How does an antibody grip a surface that is mostly aromatic and aliphatic, yet edged with charges and backbone groups that need polar partners? That is the problem at this site on the toxin component of a Mobiluncus mulieris toxin-antitoxin system. Every structure and outcome here comes from modeling, not measurement.

Target sequence: MSKIIPSAYKHGFTDADILCAWDNYVWQIVEVQEPPKVIRLGYDSKARALEVGGVFDSEDWLIIHAMKARKKYLQQVPMPVRGYLL

Starting antibody Fv: VH: QVQLVQSGAEVKETGESLNISCKVSGNPLPVQFVSWVRQMPGNGLEWMGRIHVEASQKNYRPSFQGHVTISADKSTSTAYLQWRSLKASDTAMYYCARVYFDRGYANASAPIFDIWGQGTMVTVSS VL: EIVMTQSPLTLPVTPGAPASISCRSSQSSDYSDGYYFPDWYLQKPGQSPQLLIYLTSKRFSGVPDRFSGSGSGTDFTLKISRVEAEDVGVYYCMQIYEYSDFGQGTRLEIK

Predicted complex (target, then binder):
């Protein structure tokens, strides 16, 4: 189960938008292996490409970050998948 | 349960316009990509391009860009393949296919064509 | 564009015998950090294509375990351990990079 914490709302996305992009991600970037910290790139319910950051806390993902996907993450997506995010 | 239903066969003449459709029905993902694939008579499969149905963002194989137009109507979950002026060489079977992102590895999704339409045969006479 | 070259182009097989289809790509999949493939599709006579194998070796849902895929780098293989009459059709490998590039197809026939 995923839990959204206050920092994830900083850029004005709703619970529904954030969870849509998080649950239906196209690409996941692993930033830290232990504890797992990831950036998921996906489309929200309004067809916006979001970057959604999460940290695994023993049993749950904590969603700590959500905003419109930035170039620094889009550039990390391999060619086979990148075209689906642009 | 998810189905891609294509419009019916077309018999056209060179120079005519054409719009064929691919409707996605069932319980679709919140984000949908549809690819178009051509199969000329007696030949193999040839990817033409794809479209993000909700955002209308599209990518073409370069040889098809400018020759056909790929579009979508998000309100009906329908993708389209359009010609302004058909050529005899456009005679082919045209398939649409849903792109699904399966999680093949921990941090990777694999785009696969998991569901295909039944095909639309287009015959263009000169 | 990636050129996918299949061999053989026609494969006559005795029922119950094994079959092997090779696919060579013009660009190594190792370059893509293992997110490459090929996928394998079957087009039975008069039907739309259907997915068999993806990510080189993963069977799609409902595909019998007599189908297997393997390979690395530029060389990939689809194997059918015991060919059945229902396996007749054209097999395509496909690799995704910038575009989705199909091989030219291998027609499997019962002899």
């Amino acid at each position: 189960m995923s839990k959204i914490i206050p920092s994830a709302y900083k850029h004005g996305f709703t619970d529904a938008d954030i969870l849509c992009a998080w649950d239906n991600y196209v690409w996941q970037i692993v930033e830290v292996q232990e504890p797992p910290k990831v950036i998921r790139l996906g489309y929200d319910s309004k067809a916006r490409a979001l970057e959604v950051g999460g940290v695994f806390d023993s049993e749950d993902w904590l969603i700590i970050h959500a905003m419109k996907a930035r170039k620094k993450y889009l550039q990390q997506v391999p060619m086979p998948v990148r075209g689906y995010l642009l | 349960q998810v189905q891609l239903v294509q419009s019916g066969a077309e018999v056209k003449e060179t120079g005519e316009s054409l719009n064929i459709s691919c409707k996605v029905s069932g319980n679709p993902l919140p984000v949908q990509f549809v690819s178009w694939v051509r199969q000329m008579p007696g030949n193999g499969l040839e990817w033409m391009g794809r479209i993000h149905v909700e955002a209308s963002q599209k990518n073409y194989r370069p040889s098809f860009q400018g020759h056909v137009t790929i579009s979508a109507d998000k309100s009906t979950s329908t993708a389209y393949l359009q010609w302004r002026s058909l050529k005899a060489s456009d005679t082919a079977m045209y398939y649409c296919a849903r792109v699904y992102f399966d999680r093949g590895y921990a941090n990777a999704s694999a785009p696969i064509f998991d569901i295909w339409g039944q095909g639309t045969m287009v015959t263009v006479s000169s | 564009e990636i050129v996918m070259t299949q061999s053989p182009l026609t494969l006559p097989v005795t029922p119950g015998a094994p079959a092997s289809i090779s696919c060579r790509s013009s660009q190594s999949s190792d370059y893509s950090d293992g997110y490459y493939f090929p996928d394998w599709y079957l087009q039975k006579p008069g039907q739309s294509p259907q997915l068999l194998i993806y990510l080189t070796s993963k069977r799609f849902s409902g595909v019998p375990d007599r189908f297997s895929g393997s390979g690395s780098g530029t060389d990939f293989t689809l194997k059918i351990s015991r060919v059945e009459a229902e396996d007749v059709g054209v097999y395509y490998c496909m690799q995704i990079y910038e575009y989705s590039d199909f091989g030219q197809g291998t027609r499997l026939e019962i002899k």

HC and LC mark the antibody's heavy and light chains, each numbered sequentially. Each round is built on, and compared with, the best design so far.

## Round 1: HC 30 and LC 36

What does HC p.Pro30Met/LC p.Tyr36Leu do in CDR-H1 and CDR-L1?

Prediction: The pair is computed to be neutral. HC Pro30 rests against target Cys20 and Asn24, and LC Tyr36 against target Pro80. Neither replacement keeps a steady contact, suggesting that these interactions are dispensable. The starting design stays.

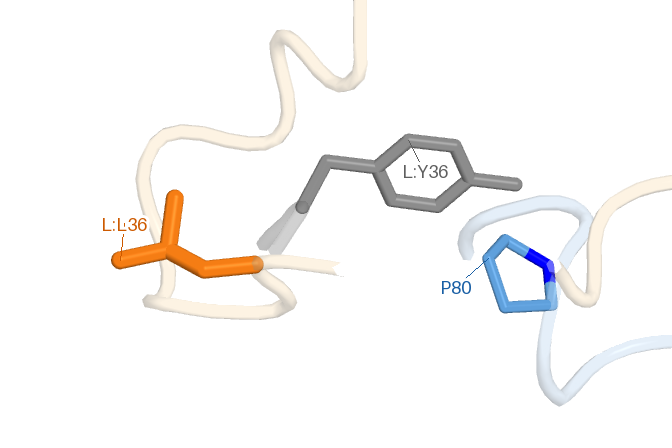
LC p.Tyr36Leu near target Pro80, with the old side chain gray, the new one orange and the target blue. In every panel, a dashed line is a polar contact in that particular model; the text goes by what most predictions agree on, which may be fewer bonds.

## Round 2: HC 109 and LC 36

What about HC p.Ser109Met/LC p.Tyr36Phe, in CDR-H3 and CDR-L1?

Prediction: The computed change is negligible, and neither is kept. HC Met109 lies against target Tyr25, giving up serine's packing and hydrogen bond to the backbone of target Val26. LC Phe36 adds target Trp27 and Val81 to its Pro80 contact, and HC Gln57 bonds to the target Gly83 backbone. Gains and losses may cancel.

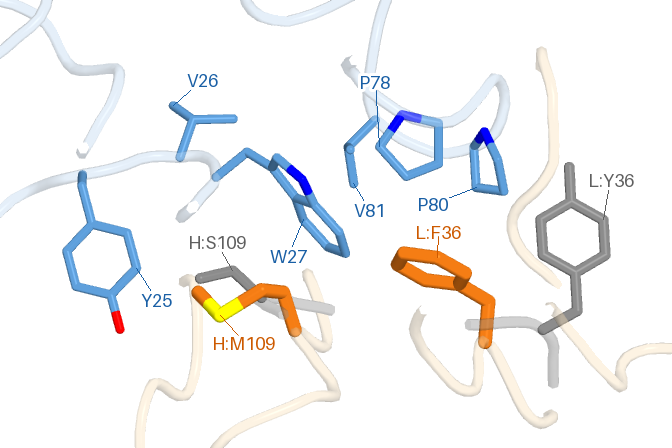
HC p.Ser109Met/LC p.Tyr36Phe with target Tyr25, Val26, Trp27, Pro80 and Val81.

## Round 3: HC 99

How does CDR-H3 take HC p.Val99Met?

Prediction: This is computed to be unfavorable. HC Val99 sits against target Tyr84, whereas the methionine variant has no reliable pose. A longer, flexible chain may fit this ring less well than compact valine.

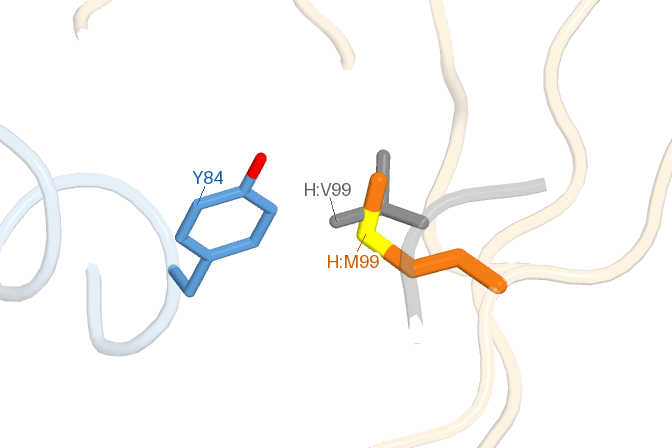
HC p.Val99Met beside target Tyr84.

## Round 4: LC 35 and LC 97

What follows from LC p.Tyr35Gly/p.Tyr97Lys, in CDR-L1 and CDR-L3?

Prediction: The computed effect is unfavorable. LC Tyr35 meets target Trp27, and LC Tyr97 covers target Met79 and Pro80. The variant cannot be placed confidently. Removing a side chain or putting charge against nonpolar residues could each be responsible.

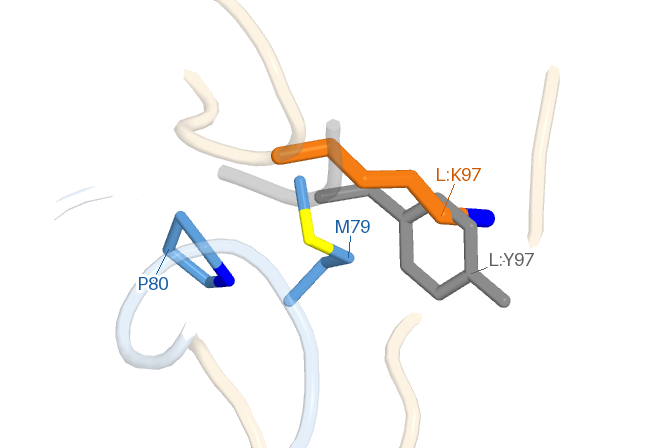
LC p.Tyr97Lys with target Met79 and Pro80.

## Round 5: HC 101 and LC 35

What if hydroxyls move, through HC p.Phe101Tyr/LC p.Tyr35Phe?

Prediction: The pair is computed to be strongly unfavorable. HC Phe101, in CDR-H3, packs against target Val26 and Tyr84, where an added hydroxyl might lack room or a partner. The pose becomes uncertain, and the altered LC ring that faced target Trp27 may share the blame.

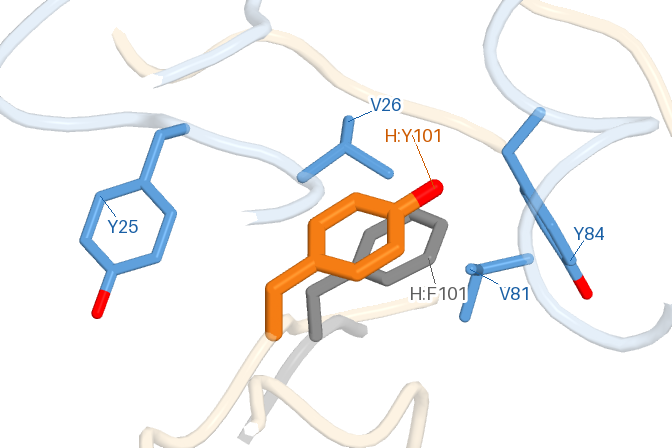
HC p.Phe101Tyr among target Tyr25, Val26, Val81 and Tyr84.

## Round 6: LC 97

How does LC p.Tyr97Phe fare?

Prediction: It is computed to be neutral and is not kept. The ring holds target Met79 but leaves Pro80. Hydrogen bonds from HC Arg103 to target Tyr25 and between the HC Asn107 and target Gln28 backbones also lapse. The hydroxyl appears nonessential.

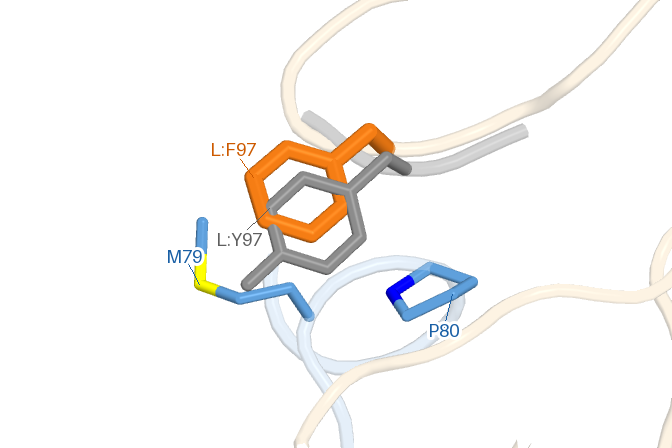
LC p.Tyr97Phe beside target Met79 and Pro80.

## Round 7: HC 99 and HC 111

What happens with HC p.Val99Met/p.Pro111Phe, both in CDR-H3?

Prediction: A large unfavorable change is computed. Both original residues touch target Tyr84, and no dependable pose remains. Since methionine alone costs less, phenylalanine probably adds harm, through bulk or the loss of proline's backbone constraint.

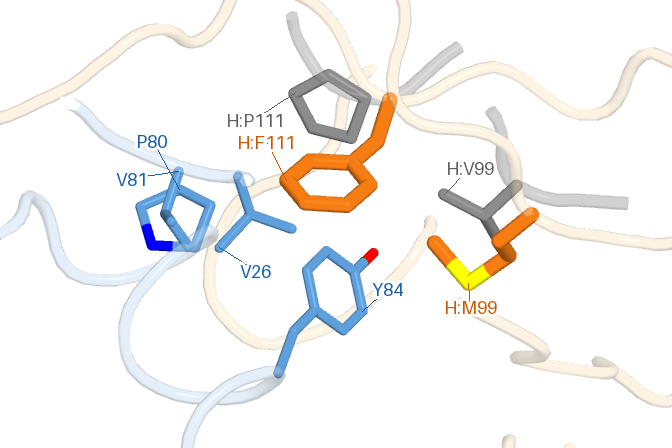
HC p.Val99Met/p.Pro111Phe with target Val26, Pro80, Val81 and Tyr84.

## Round 8: HC 33 and HC 99

How do the leucines of HC p.Phe33Leu/p.Val99Leu compare?

Prediction: Together they are computed to be unfavorable. HC Phe33, in CDR-H1, spans target Tyr43 and Tyr84, and HC Val99 also meets Tyr84. The variant's placement is uncertain. Both positions stay hydrophobic, so shape probably matters, though the replacements cannot be judged separately.

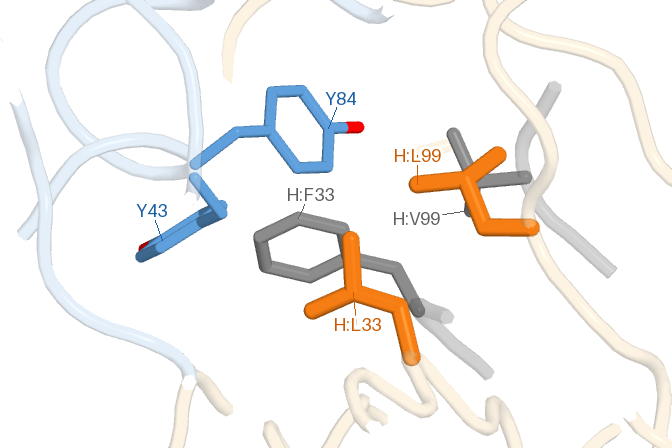
HC p.Phe33Leu/p.Val99Leu near target Tyr43 and Tyr84.

## Round 9: HC 50 and HC 111

What comes of HC p.Arg50Trp/p.Pro111Thr, in CDR-H2 and CDR-H3?

Prediction: The outcome is computed to be strongly unfavorable. Both original side chains lean on target Tyr84, and the model finds no convincing pose without them. A rigid indole may crowd the ring, or threonine may loosen the loop.

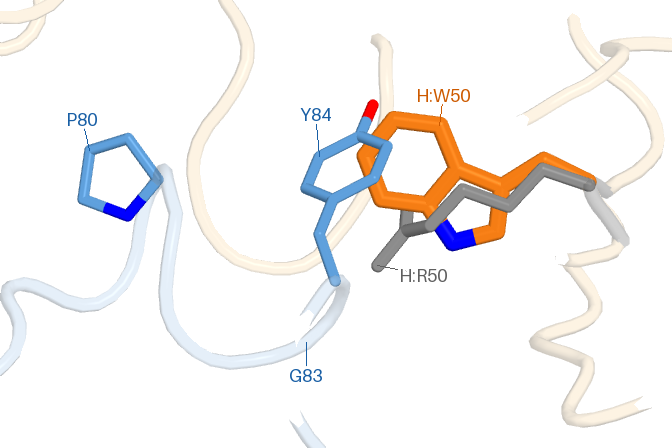
HC p.Arg50Trp, laid onto the earlier pose, with target Pro80, Gly83 and Tyr84.

## Round 10: HC 33 and HC 50

And the smaller side chains of HC p.Phe33Asp/p.Arg50Val?

Prediction: These are computed to be highly unfavorable, with no trustworthy pose. Aspartate puts charge where a ring met target Tyr43 and Tyr84, while valine lacks arginine's reach toward Tyr84. Either could undo the packing.

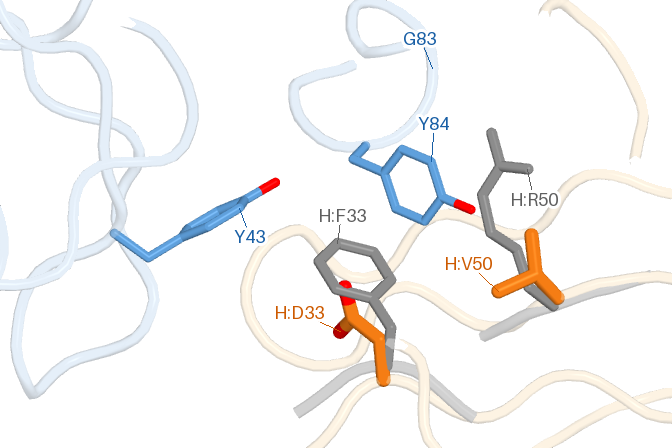
HC p.Phe33Asp/p.Arg50Val, laid onto the earlier pose, with target Tyr43, Gly83 and Tyr84.

## Round 11: HC 101 and LC 97

What is the effect of HC p.Phe101Pro/LC p.Tyr97Arg?

Prediction: The computed effect is very unfavorable, and the pose is unresolved. One ring disappears from target Val26 and Tyr84, another from target Met79 and Pro80. Proline may also distort CDR-H3, and arginine, like lysine earlier, seems ill suited to nonpolar neighbors.

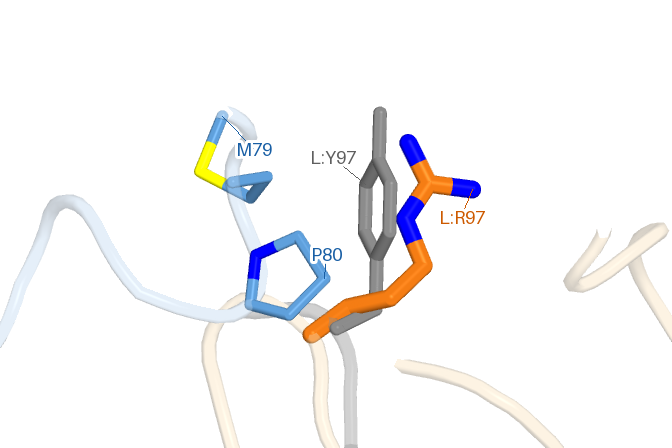
LC p.Tyr97Arg, laid onto the earlier pose, beside target Met79 and Pro80.

## Round 12: HC 103

What does reversing a CDR-H3 charge with HC p.Arg103Glu do?

Prediction: The reversal is computed to be unfavorable. HC Arg103 sits near the like-charged target Arg40, but it also packs on target Tyr25 and hydrogen-bonds to that residue and the Asp23 backbone. Glutamate makes no lasting contact, so those interactions apparently outweigh any repulsion.

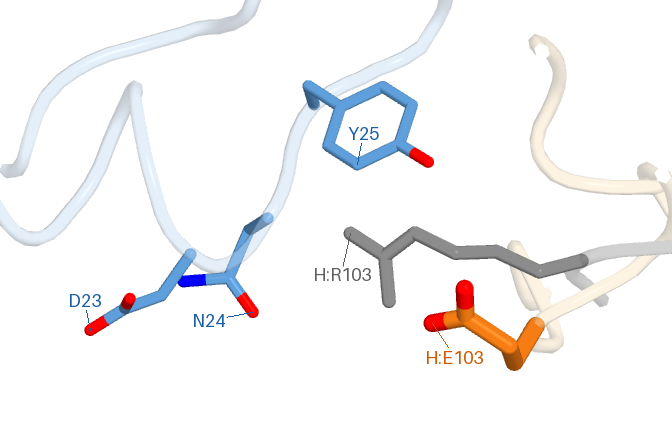
HC p.Arg103Glu near target Asp23, Asn24 and Tyr25.

## Round 13: HC 101 and LC 96

Where does HC p.Phe101Tyr/LC p.Ile96Leu lead?

Prediction: It is computed to be strongly unfavorable, leaving no credible pose. LC Ile96, in CDR-L3, touches target Pro80, and leucine changes its branching. HC Tyr101, also present in round 5, casts suspicion on a hydroxyl near target Val26 and Tyr84, but it is never tested alone.

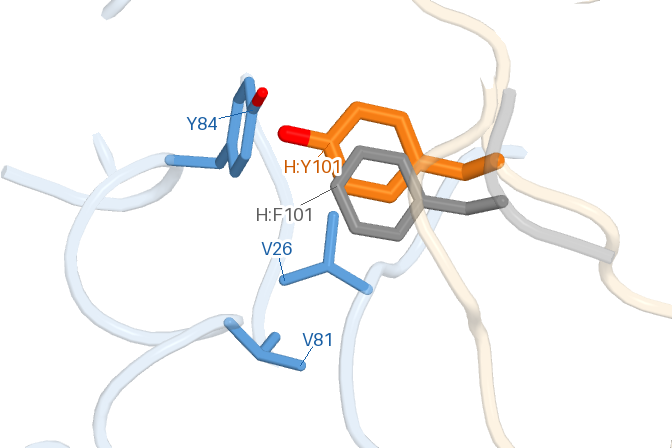
HC p.Phe101Tyr with target Val26, Val81 and Tyr84.

## Round 14: HC 109 and LC 36

What about HC p.Ser109Thr/LC p.Tyr36Ile?

Prediction: The pair is computed to be favorable, and both are carried forward. HC Thr109 preserves serine's packing and hydrogen bond to the target Val26 backbone. LC Ile36 gives up target Pro80, and HC Arg103 loses its hydrogen bond to target Tyr25. The contacts do not explain the gain; threonine's branching might steady the loop.

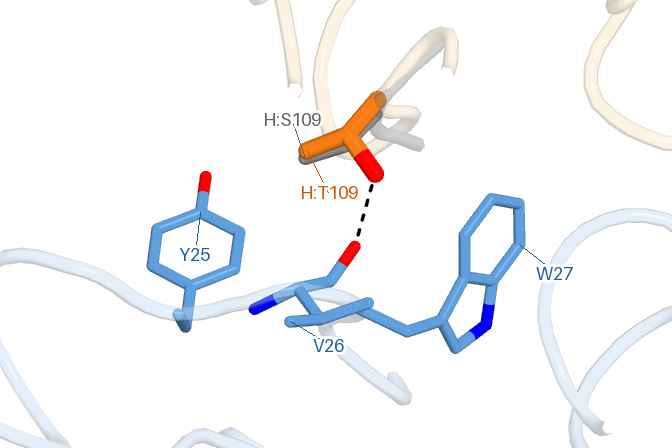
HC p.Ser109Thr with target Tyr25, Val26 and Trp27.

## Round 15: HC 108

How does CDR-H3 respond to HC p.Ala108Pro?

Prediction: This replacement is computed to be favorable and joins the best design so far. Proline gives up alanine's contact with target Trp27, and the pose shifts. HC Gln32 now hydrogen-bonds to the target Asn24 and Tyr25 backbones, and HC Phe33 moves from target Tyr43 to Val26. HC Pro30 leaves target Cys20, and HC Val31 leaves Tyr43. Proline probably acts indirectly, through loop shape.

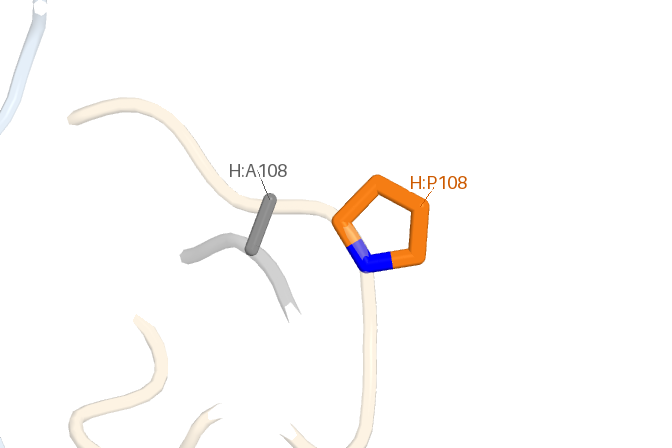
HC p.Ala108Pro, with the old binder laid onto the new pose and no target residue close enough to draw.

## Round 16: HC 54 and LC 98

What do the amides of HC p.Glu54Gln/LC p.Glu98Asn do in CDR-H2 and CDR-L3?

Prediction: A favorable change is computed, and both are retained. HC Gln54 packs against target Asn24, as glutamate does. LC Asn98 grazes target Gly83 and Leu86, where glutamate has no steady contact. With packing so similar, shedding negative charge may be what helps, at either position or both.

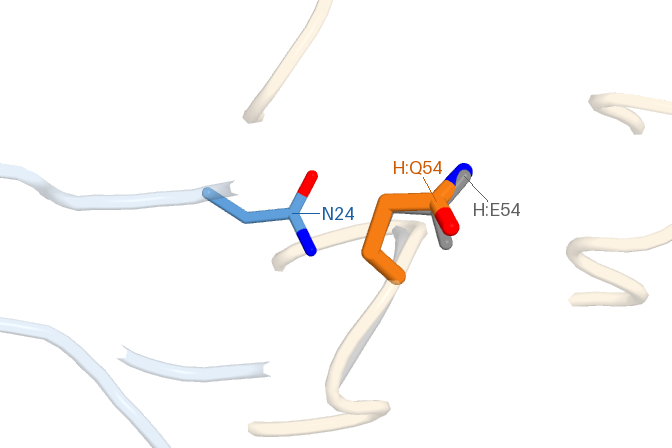
HC p.Glu54Gln beside target Asn24.

## Round 17: LC 33

What does LC p.Asp33Asn do in CDR-L1?

Prediction: It is computed to make no real difference and is not adopted. LC Asp33 packs against target Met79 and forms a salt bridge with target Arg82, while asparagine holds neither. The bridge may barely repay the cost of shedding water.

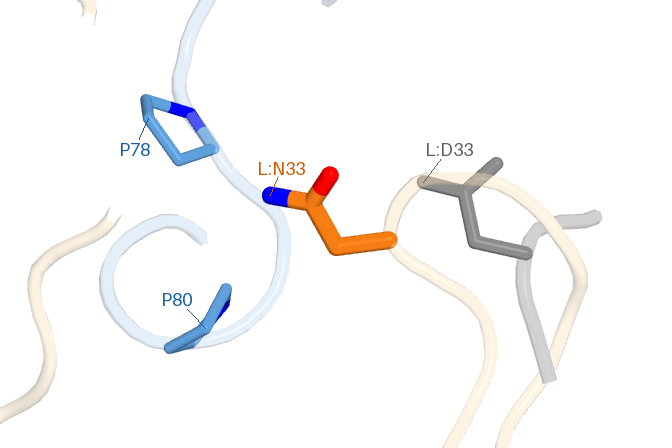
LC p.Asp33Asn near target Pro78 and Pro80, with the old binder laid onto the new pose.

## What does this target want?

The best design overall comes from round 16 and carries HC p.Glu54Gln/p.Ala108Pro/p.Ser109Thr and LC p.Tyr36Ile/p.Glu98Asn. It is computed to be far more favorable than the start, with a confidently modeled interface.

Final sequence: VH: QVQLVQSGAEVKETGESLNISCKVSGNPLPVQFVSWVRQMPGNGLEWMGRIHVQASQKNYRPSFQGHVTISADKSTSTAYLQWRSLKASDTAMYYCARVYFDRGYANPTAPIFDIWGQGTMVTVSS VL: EIVMTQSPLTLPVTPGAPASISCRSSQSSDYSDGYIFPDWYLQKPGQSPQLLIYLTSKRFSGVPDRFSGSGSGTDFTLKISRVEAEDVGVYYCMQIYNYSDFGQGTRLEIK

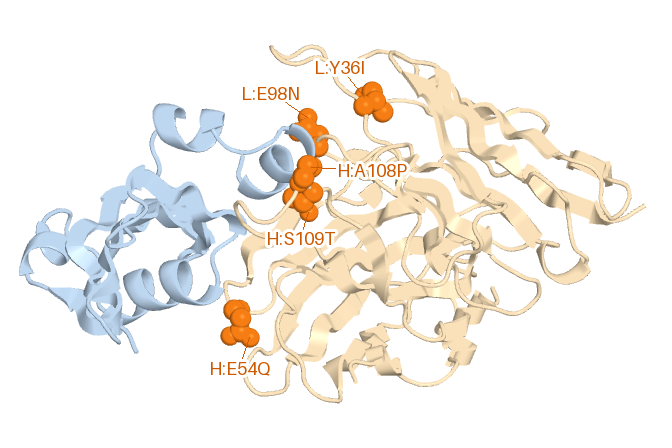
The final complex, with the target pale blue, the binder pale orange and side chains that differ from the start as orange spheres.

The predictions favor a closely fitted enclosure for target Tyr84: phenylalanines at HC 33 and 101, which also cover target Val26, compact HC Val99 and Pro111, and long HC Arg50. Beside it, target Met79 and Pro80 suit an aromatic ring at LC 97 and a branched aliphatic residue such as LC Ile96.

Along the target backbone at Asn24, Tyr25 and Gln28, the models favor hydrogen bonding from HC Gln32 and Arg103. They also favor proline at HC 108 and, as pairs, HC Thr109 with LC Ile36 and neutral amides at HC 54 and LC 98.

The predictions advise against methionine at HC 99 and glutamate at HC 103. On evidence from paired replacements only, they also discourage reshaping the other residues around target Tyr84, adding a hydroxyl at HC 101 or placing positive charge at LC 97.